# Nanobody design against a betaproteobacterial HAD family hydrolase

The target is a HAD family hydrolase from Betaproteobacteria, possibly a single domain of the protein.

Target sequence: MATVLKPIRAVVFDVYGTLAEIRDRRAPFKRLLRYAEEQGRKPQADDAALVMAQRGGLPEVAARLGVSLPEALYQLLEADLQAELSSIRLFDDVNGTLATLRDRGLKLALCSNLAEPYAAPIVAQLDRPLDCYAWSFNVGAIKPDPRIYAYVVQQLGCAAEEALFVGDSVEADFAGPTRIGMQARLIERGKPQALQVMTEGLTG

The site lies mainly toward the target's C-terminus, and the binder is a 116-residue nanobody, numbered sequentially along its chain rather than by an antibody scheme.

Starting nanobody: EVQLVESGGGLVQAGGSLRLFCAASGFTVSDYKMAWLRQAPGKRREWVALISTKGEIAYADSVKDRFTISRDNAKNTVSLQMNSLKPEDTAIYFCARMDSGLFRLWGQGTQVTVSS

Structure prediction before any mutation:
Amino acid sequence: MATVLKPIRAVVFDVYGTLAEIRDRRAPFKRLLRYAEEQGRKPQADDAALVMAQRGGLPEVAARLGVSLPEALYQLLEADLQAELSSIRLFDDVNGTLATLRDRGLKLALCSNLAEPYAAPIVAQLDRPLDCYAWSFNVGAIKPDPRIYAYVVQQLGCAAEEALFVGDSVEADFAGPTRIGMQARLIERGKPQALQVMTEGLTG
Amino acid sequence: EVQLVESGGGLVQAGGSLRLFCAASGFTVSDYKMAWLRQAPGKRREWVALISTKGEIAYADSVKDRFTISRDNAKNTVSLQMNSLKPEDTAIYFCARMDSGLFRLWGQGTQVTVSS
């Protein structure tokens, strides 16, 4: 027998590529990983989690990689990080869409794979606090690990089937959430009204 | 006119293979996220494979490592190679185009029946 879809009571958003963009990309953590490889460290399958599933910035990640950063390189990477953080902007439709959904009584959350320094610039640009922030560095898991989706639905106090995941990654924002019973929609940021269209028909 | 037409379904014994085809007309398949979904008797329609405009692919856990989605831009088709078929794979299989995050354009579907 087909399972009847439950009404959506919560919306969970991916951040980068969905709600925000980095306008001055310098990729300081990618450069740090490249430096570690030049120093003889072999890339590992779990390097994304090493960067994003634990707290810390460049010095903490360098320590986890087992490398010492020369002072000149550290200063260069830190300047690049600050340039990226300063260039983070929410897309124009974000705060208005979030306000509309909140007025309809929907719970709102973010779920993002990111190194810790990238969280604060997002929160600072939101007009109002959201109900949950599932940051990979705080949860200890990155998408599509089911633990991060389970964390967010638990924090929102709803069934997985009552939560809609909106993001831009086929594996992290569609396949991953659907495996735990969430509904999912893939945003198309090159199109008009991209975020409003993703939330069309939600009433709370 | 915008259409999707599935073909390649049929009856096959467990452990066998089938290849489904989806012919698109009226639009270019590489401009959209495209998917295969299936509906077994008494069940909801569920996605089984998805391919993005950039070629990123995801599979439902139930078909991973057995099914392969592919896109042929020259023929404007999407295919689903289904290997190691199980009776649980018995369903009507639909090709779909994603519009604005939803599967809005569908084909008529093609029946796949896997006998034990």

On the target, the site includes a loop from Asp168 to Ala172, helical residues Phe174 and Arg179, a strand from Ala184 to Ile187, and Val197 and Glu200 near the chain's end. All structures and outcomes here are computed, and none has been tested experimentally. Each trial makes replacements in the template, the best nanobody so far, and is compared with it.

Trial 1. E56H changes a CDR2 glutamate that packs against target Val170 and hydrogen-bonds to its backbone, while F103L changes a CDR3 ring resting on target Phe174. The pair is predicted to be severely damaging and is dropped. No reliable pose emerges. Histidine may not reproduce the hydrogen bond, and leucine offers less surface to Phe174, but their effects cannot be separated.

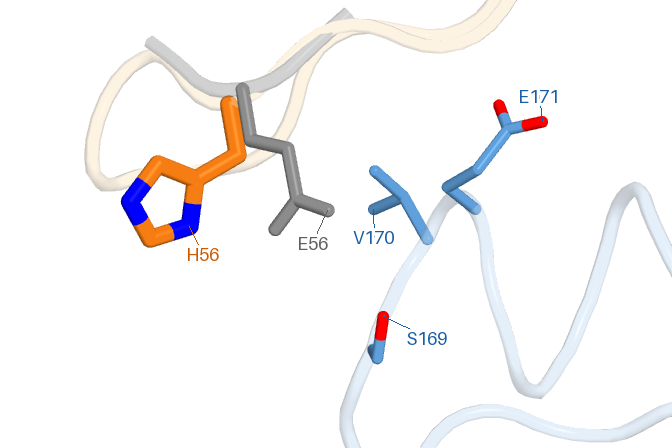
E56H near target Ser169, Val170 and Glu171, with the old side chain gray, the new one orange and target residues blue. In every panel, a dashed line is a polar contact in that particular model; the description keeps to bonds found in a majority of the models.

Trial 2. M98Q and S100R alter CDR3, where Met98 touches target Leu186 and Ser100 touches target Val197. This variant underperforms in silico, so the template stays. Its placement on the target is uncertain; one plausible cause is setting a polar amide against the hydrophobic Leu186.

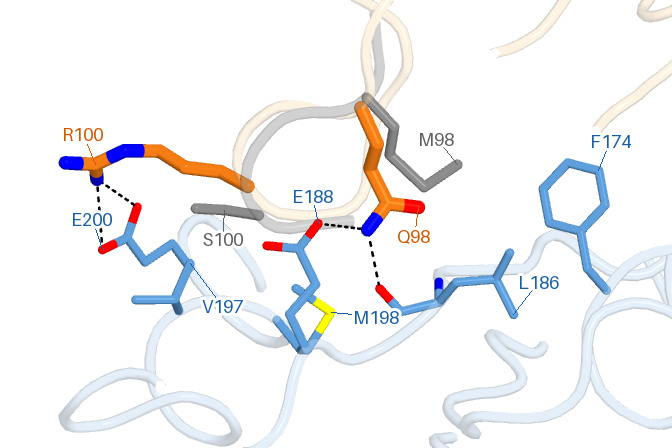
M98Q and S100R with target Phe174, Leu186 and Val197.

Trial 3. S100K revisits the serine beside target Val197, and R104M replaces a CDR3 arginine salt-bridged to target Glu200. Predicted affinity is essentially unchanged, and neither replacement is kept. Lys100 packs on Val197 and makes a backbone hydrogen bond to target Arg185. Met104 finds no lasting partner, and binder Leu50 loses target Leu186. The gains and losses may cancel.

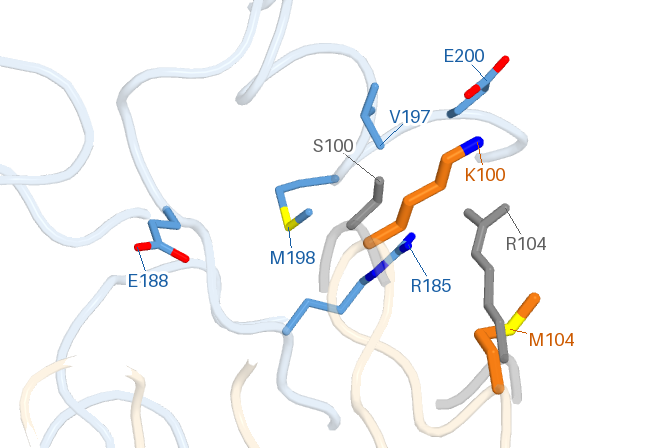
S100K and R104M with target Arg185, Val197 and Glu200.

Trial 4. S100R, at the contact with target Val197, now comes with L102N, at a CDR3 leucine lying against target Arg185. Predicted affinity rises, and this becomes the template. Arg100 still packs on Val197, while Asn102 only grazes Arg185, so the contacts do not explain the gain. Arginine is evidently acceptable here, which points to M98Q as the likelier problem in trial 2.

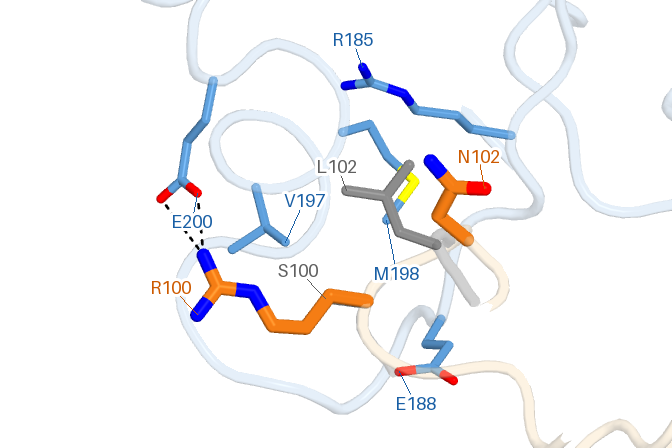
S100R and L102N with target Arg185, Val197 and Glu200.

Trial 5. L50K and Y59K put two lysines in CDR2. Leu50 sits against target Val170, Phe174 and Leu186, and the backbone of Tyr59 hydrogen-bonds to target Arg179. The combination is predicted to be very harmful and is discarded. The model cannot place it with confidence. Burying a charge in that hydrophobic patch is probably costly, and Lys59 could also repel Arg179.

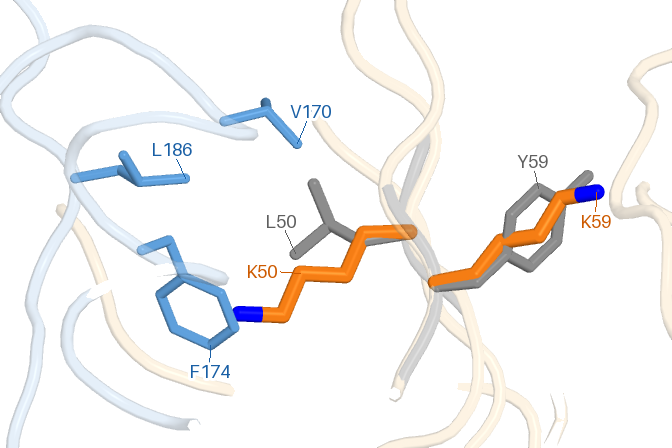
L50K and Y59K, laid onto the template's pose, with target Val170, Phe174 and Leu186.

Trial 6. R100Q replaces the arginine on target Val197, and N102L restores leucine where asparagine brushes target Arg185. The template stays, as the variant underperforms it in silico. Gln100 keeps the Val197 contact, Leu102 packs on Arg185, and binder Arg104 regains its salt bridge to target Glu200. These contacts do not account for the decline, though losing positive charge at position 100 may matter.

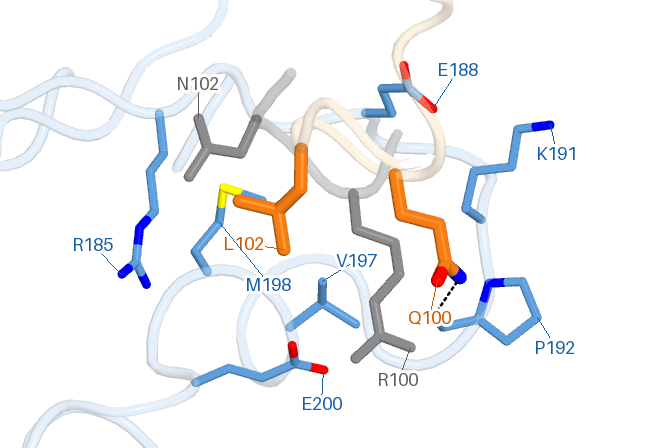
R100Q and N102L with target Arg185, Val197 and Glu200.

Trial 7. M98R changes the methionine on target Leu186, and G101V changes a CDR3 glycine in light contact with target Ala184, Arg185, Leu186 and Met198. Predicted affinity falls sharply, and both are dropped. No dependable pose is found. Arginine brings charge to a hydrophobic contact, and valine may crowd the place where CDR3 approaches the target strand.

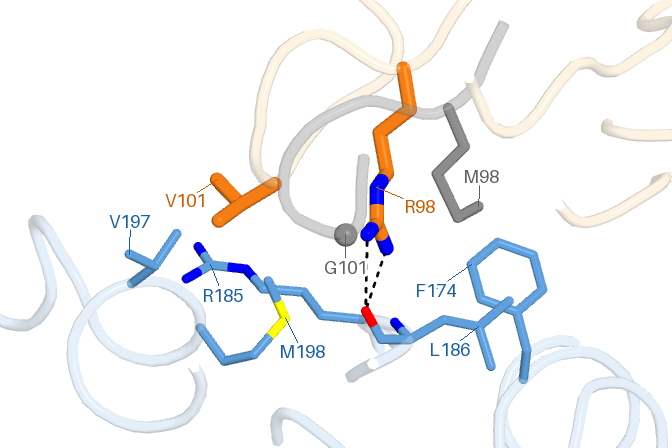
M98R and G101V with target Arg185, Leu186 and Met198.

Trial 8. L50E alters the leucine on target Val170, Phe174 and Leu186, while G101W enlarges the glycine beside the target strand. Together they are predicted to be highly damaging and are not retained. The binding geometry is unresolved. Either charge at position 50 has now accompanied a steep loss, as has either side chain at 101, suggesting a nonpolar pocket and a tight space respectively.

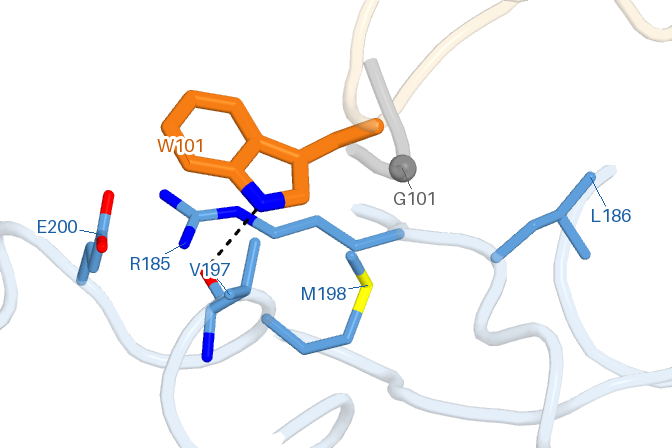
G101W with target Arg185, Leu186 and Met198.

Trial 9. K33L replaces a CDR1 lysine packed on target Leu186, and Y59E replaces the tyrosine whose backbone bonds to target Arg179. The pair is predicted to be harmful, leaving the template in place. Glu59 preserves the backbone bond, but Leu33 only skims target Val170 and Leu186. Leucine may be too short to reach this surface well.

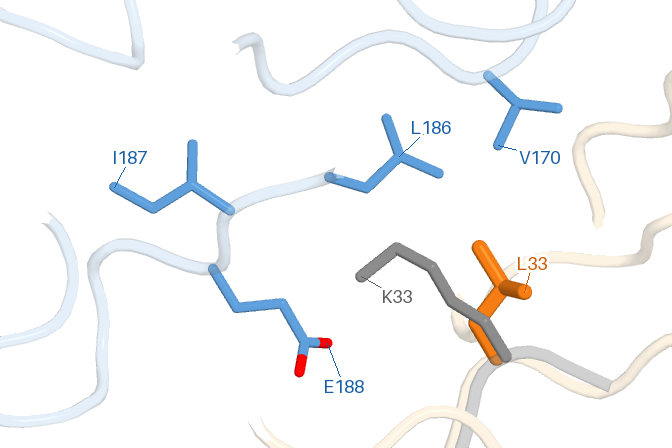
K33L with target Val170, Leu186 and Glu188.

Trial 10. L50M and S52A change the leucine on the target's hydrophobic patch and a CDR2 serine that just reaches target Val170. They are predicted to be tolerated, with no real gain, and are not carried forward. Met50 retains Val170, Phe174 and Leu186, and Ala52 remains marginal. Binder Lys33, Glu56 and Ala58 add contacts along target Ser169 to Glu171. Flexible, nonpolar methionine appears to fit much as leucine does.

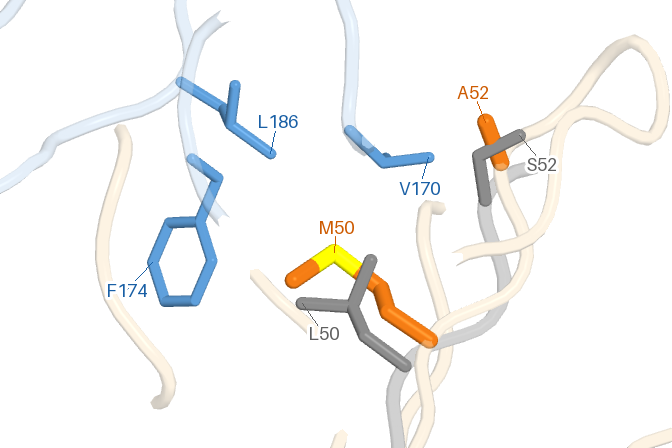
L50M and S52A with target Val170, Phe174 and Leu186.

Trial 11. E56G removes a side chain that, in this template, only lightly touches target Val170, and A58I enlarges a CDR2 alanine packed on the same valine. The variant underperforms badly in silico and is set aside. It has no trustworthy pose. Isoleucine may be too bulky for this close approach, and glycine may loosen CDR2.

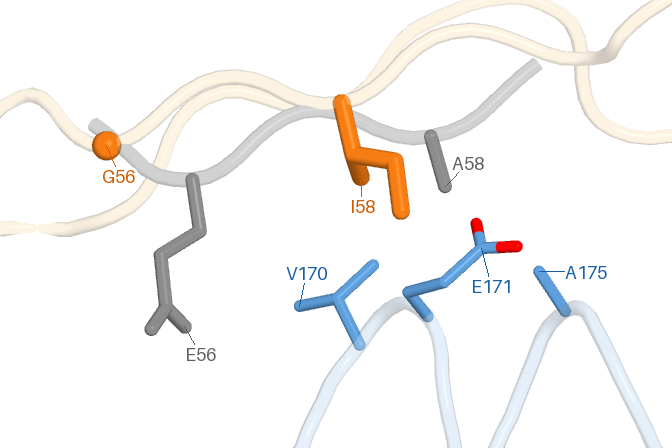
E56G and A58I with target Val170, Glu171 and Ala175.

Trial 12. L50F and F103L swap leucine and phenylalanine at two positions that both touch target Phe174. The template is unchanged after a steep fall in predicted affinity. No convincing complex forms in the model. Hydrophobicity alone seems insufficient: a rigid ring may not fit at 50, and F103L has now appeared in two large losses.

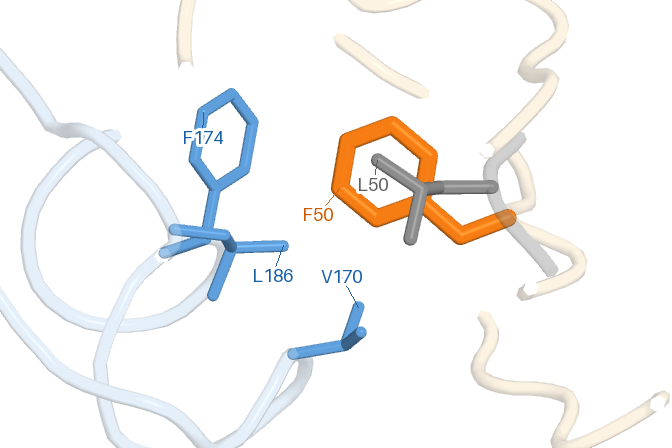
L50F with target Val170, Phe174 and Leu186.

Trial 13. K33Y replaces the lysine on target Leu186, and D99S replaces a CDR3 aspartate with no stable target contact. The pair is predicted to be strongly advantageous and becomes the template. Tyr33 packs on target Val170, Leu186 and Glu188 and hydrogen-bonds to the backbones of target Asp168 and Ile187. Binder Tyr32 gains target Lys191, and Glu56 and Ala58 gain target Ser169 and Glu171, although Phe103 leaves target Phe174. A ring with a polar tip plausibly suits this mixed surface. Ser99 makes no steady contact, but could help indirectly.

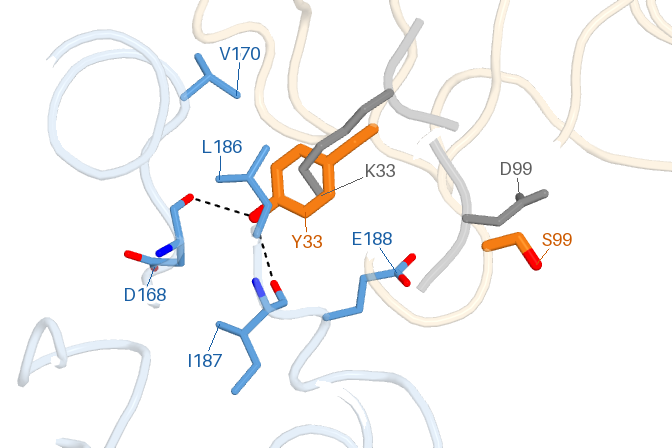
K33Y and D99S with target Asp168, Val170, Leu186, Ile187 and Glu188.

Trial 14. M98L changes the methionine now touching target Leu186 and Glu188, and N102L changes an asparagine with no persistent contact. The result outperforms the template in silico and takes its place. Leu98 keeps both contacts, and Leu102 packs on target Arg185. Binder Gly101 gains a backbone-to-backbone hydrogen bond with Leu186, and Phe103 returns to target Phe174. Tyr33 gains packing on target Asp168 but loses its Ile187 bond, and Asp61 loses packing on target Arg179. The leucines may seat CDR3 better against the strand, though N102L brought no overall gain in trial 6.

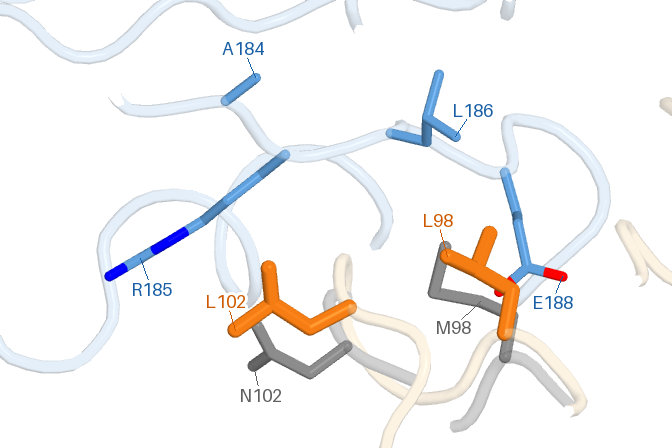
M98L and N102L with target Arg185, Leu186 and Glu188.

Trial 15. Y59F removes the hydroxyl from the residue backbone-bonded to target Arg179. R100Y replaces an arginine that packs on target Val197 and now forms a salt bridge with target Glu200. Predicted affinity falls, and neither is adopted. Phe59 keeps the backbone bond, but Tyr100 shifts to target Gln193, and binder Tyr33 loses packing on target Asp168. Giving up the salt bridge is a likely cost.

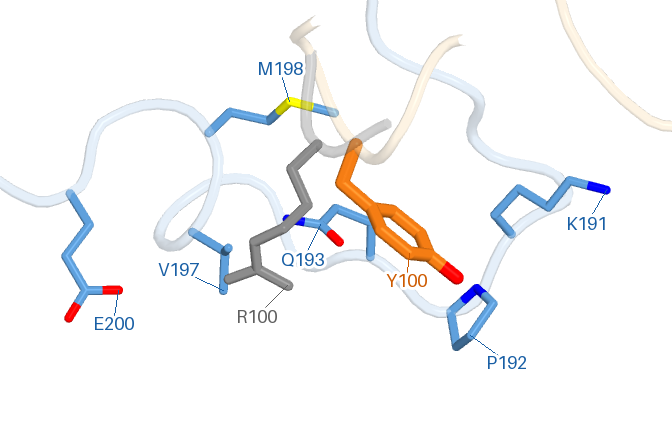
R100Y with target Gln193, Val197 and Glu200.

Trial 16. Y33S shrinks the tyrosine spanning target Asp168, Val170, Leu186 and Glu188, while Y59V changes the one bonded to target Arg179. This is predicted to be very damaging, so the template stands. Val59 maintains its backbone bond, but Ser33 scarcely reaches Leu186 and Glu188. Binder Tyr32 and Leu98 each lose a contact, and Gly101 loses its hydrogen bond. The ring at 33 probably supports its neighbors as well as binding directly.

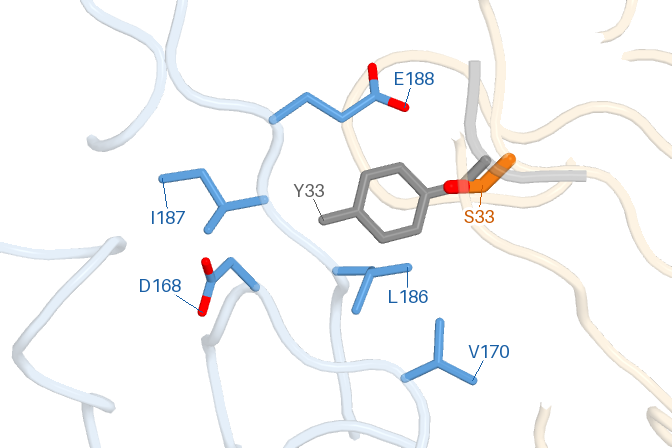
Y33S with target Asp168, Val170, Leu186 and Glu188.

Trial 17. Y33N replaces the same tyrosine, with its packing and its bond to target Asp168, and A58M lengthens the alanine against target Val170 and Glu171. The variant falls far short of the template in silico and is dropped. Its pose is uncertain. Asparagine likely cannot cover the ring's footprint, and methionine may crowd the target loop.

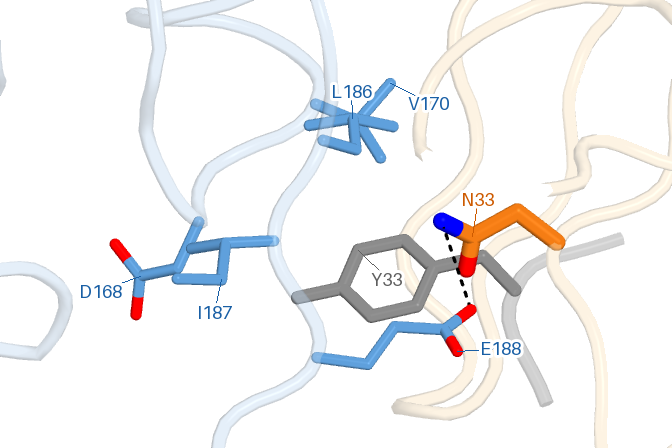
Y33N with target Asp168, Val170, Leu186 and Glu188.

Trial 18. Y32I replaces the CDR1 tyrosine lying on target Lys191, and A58I again enlarges the alanine beside target Val170 and Glu171. A large drop in predicted affinity leaves the template as it is. No reliable pose is obtained. Every enlargement at 58 has accompanied a large loss, suggesting little room, though losing Tyr32 may contribute.

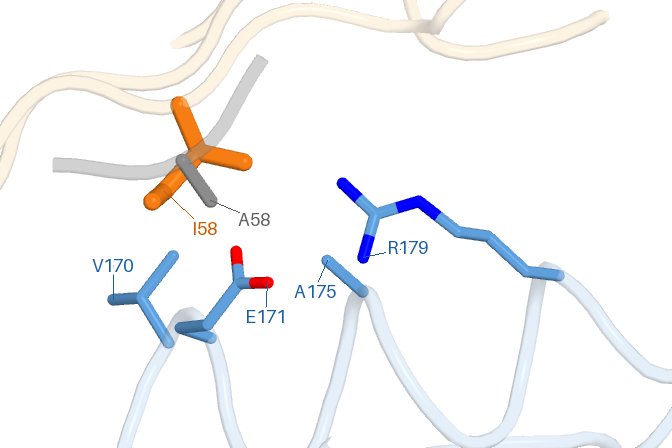
A58I with target Val170, Glu171 and Ala175.

The best design is the template from trial 14, carrying K33Y, M98L, D99S and S100R, with Leu102 restored. It far outperforms the starting nanobody in silico, and its interface is predicted with confidence.

Final nanobody: EVQLVESGGGLVQAGGSLRLFCAASGFTVSDYYMAWLRQAPGKRREWVALISTKGEIAYADSVKDRFTISRDNAKNTVSLQMNSLKPEDTAIYFCARLSRGLFRLWGQGTQVTVSS

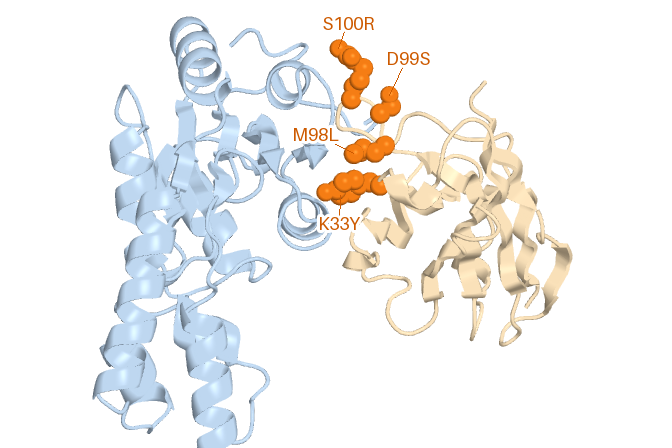
The final complex, with the target pale blue, the binder pale orange and side chains that differ from the start as orange spheres.

Because replacements came in pairs, the preferences at individual positions are inferences. The predictions favor close coverage of the target's hydrophobic patch, Val170, Phe174 and Leu186. On the binder, that means tyrosine at 33, which also bonds to the target Asp168 backbone, leucine or methionine at 50 and 98, and phenylalanine at 103, alongside the untested framework Trp47. Small residues are favored at the close approaches: alanine at 58 against the target loop, and glycine at 101 against the strand.

Around that core, the predictions favor binder Arg100 for target Val197 and Glu200, Glu56 for hydrogen bonds along target Ser169 to Glu171, and Tyr32 for target Lys191. Binder Tyr59 and the untested Asp61 hold target Arg179, while position 102 appears to accept leucine or asparagine. The predictions argue against charge at 50, polar or charged residues at 98, a ring at 50, added bulk at 58 or 101, and smaller side chains at 33.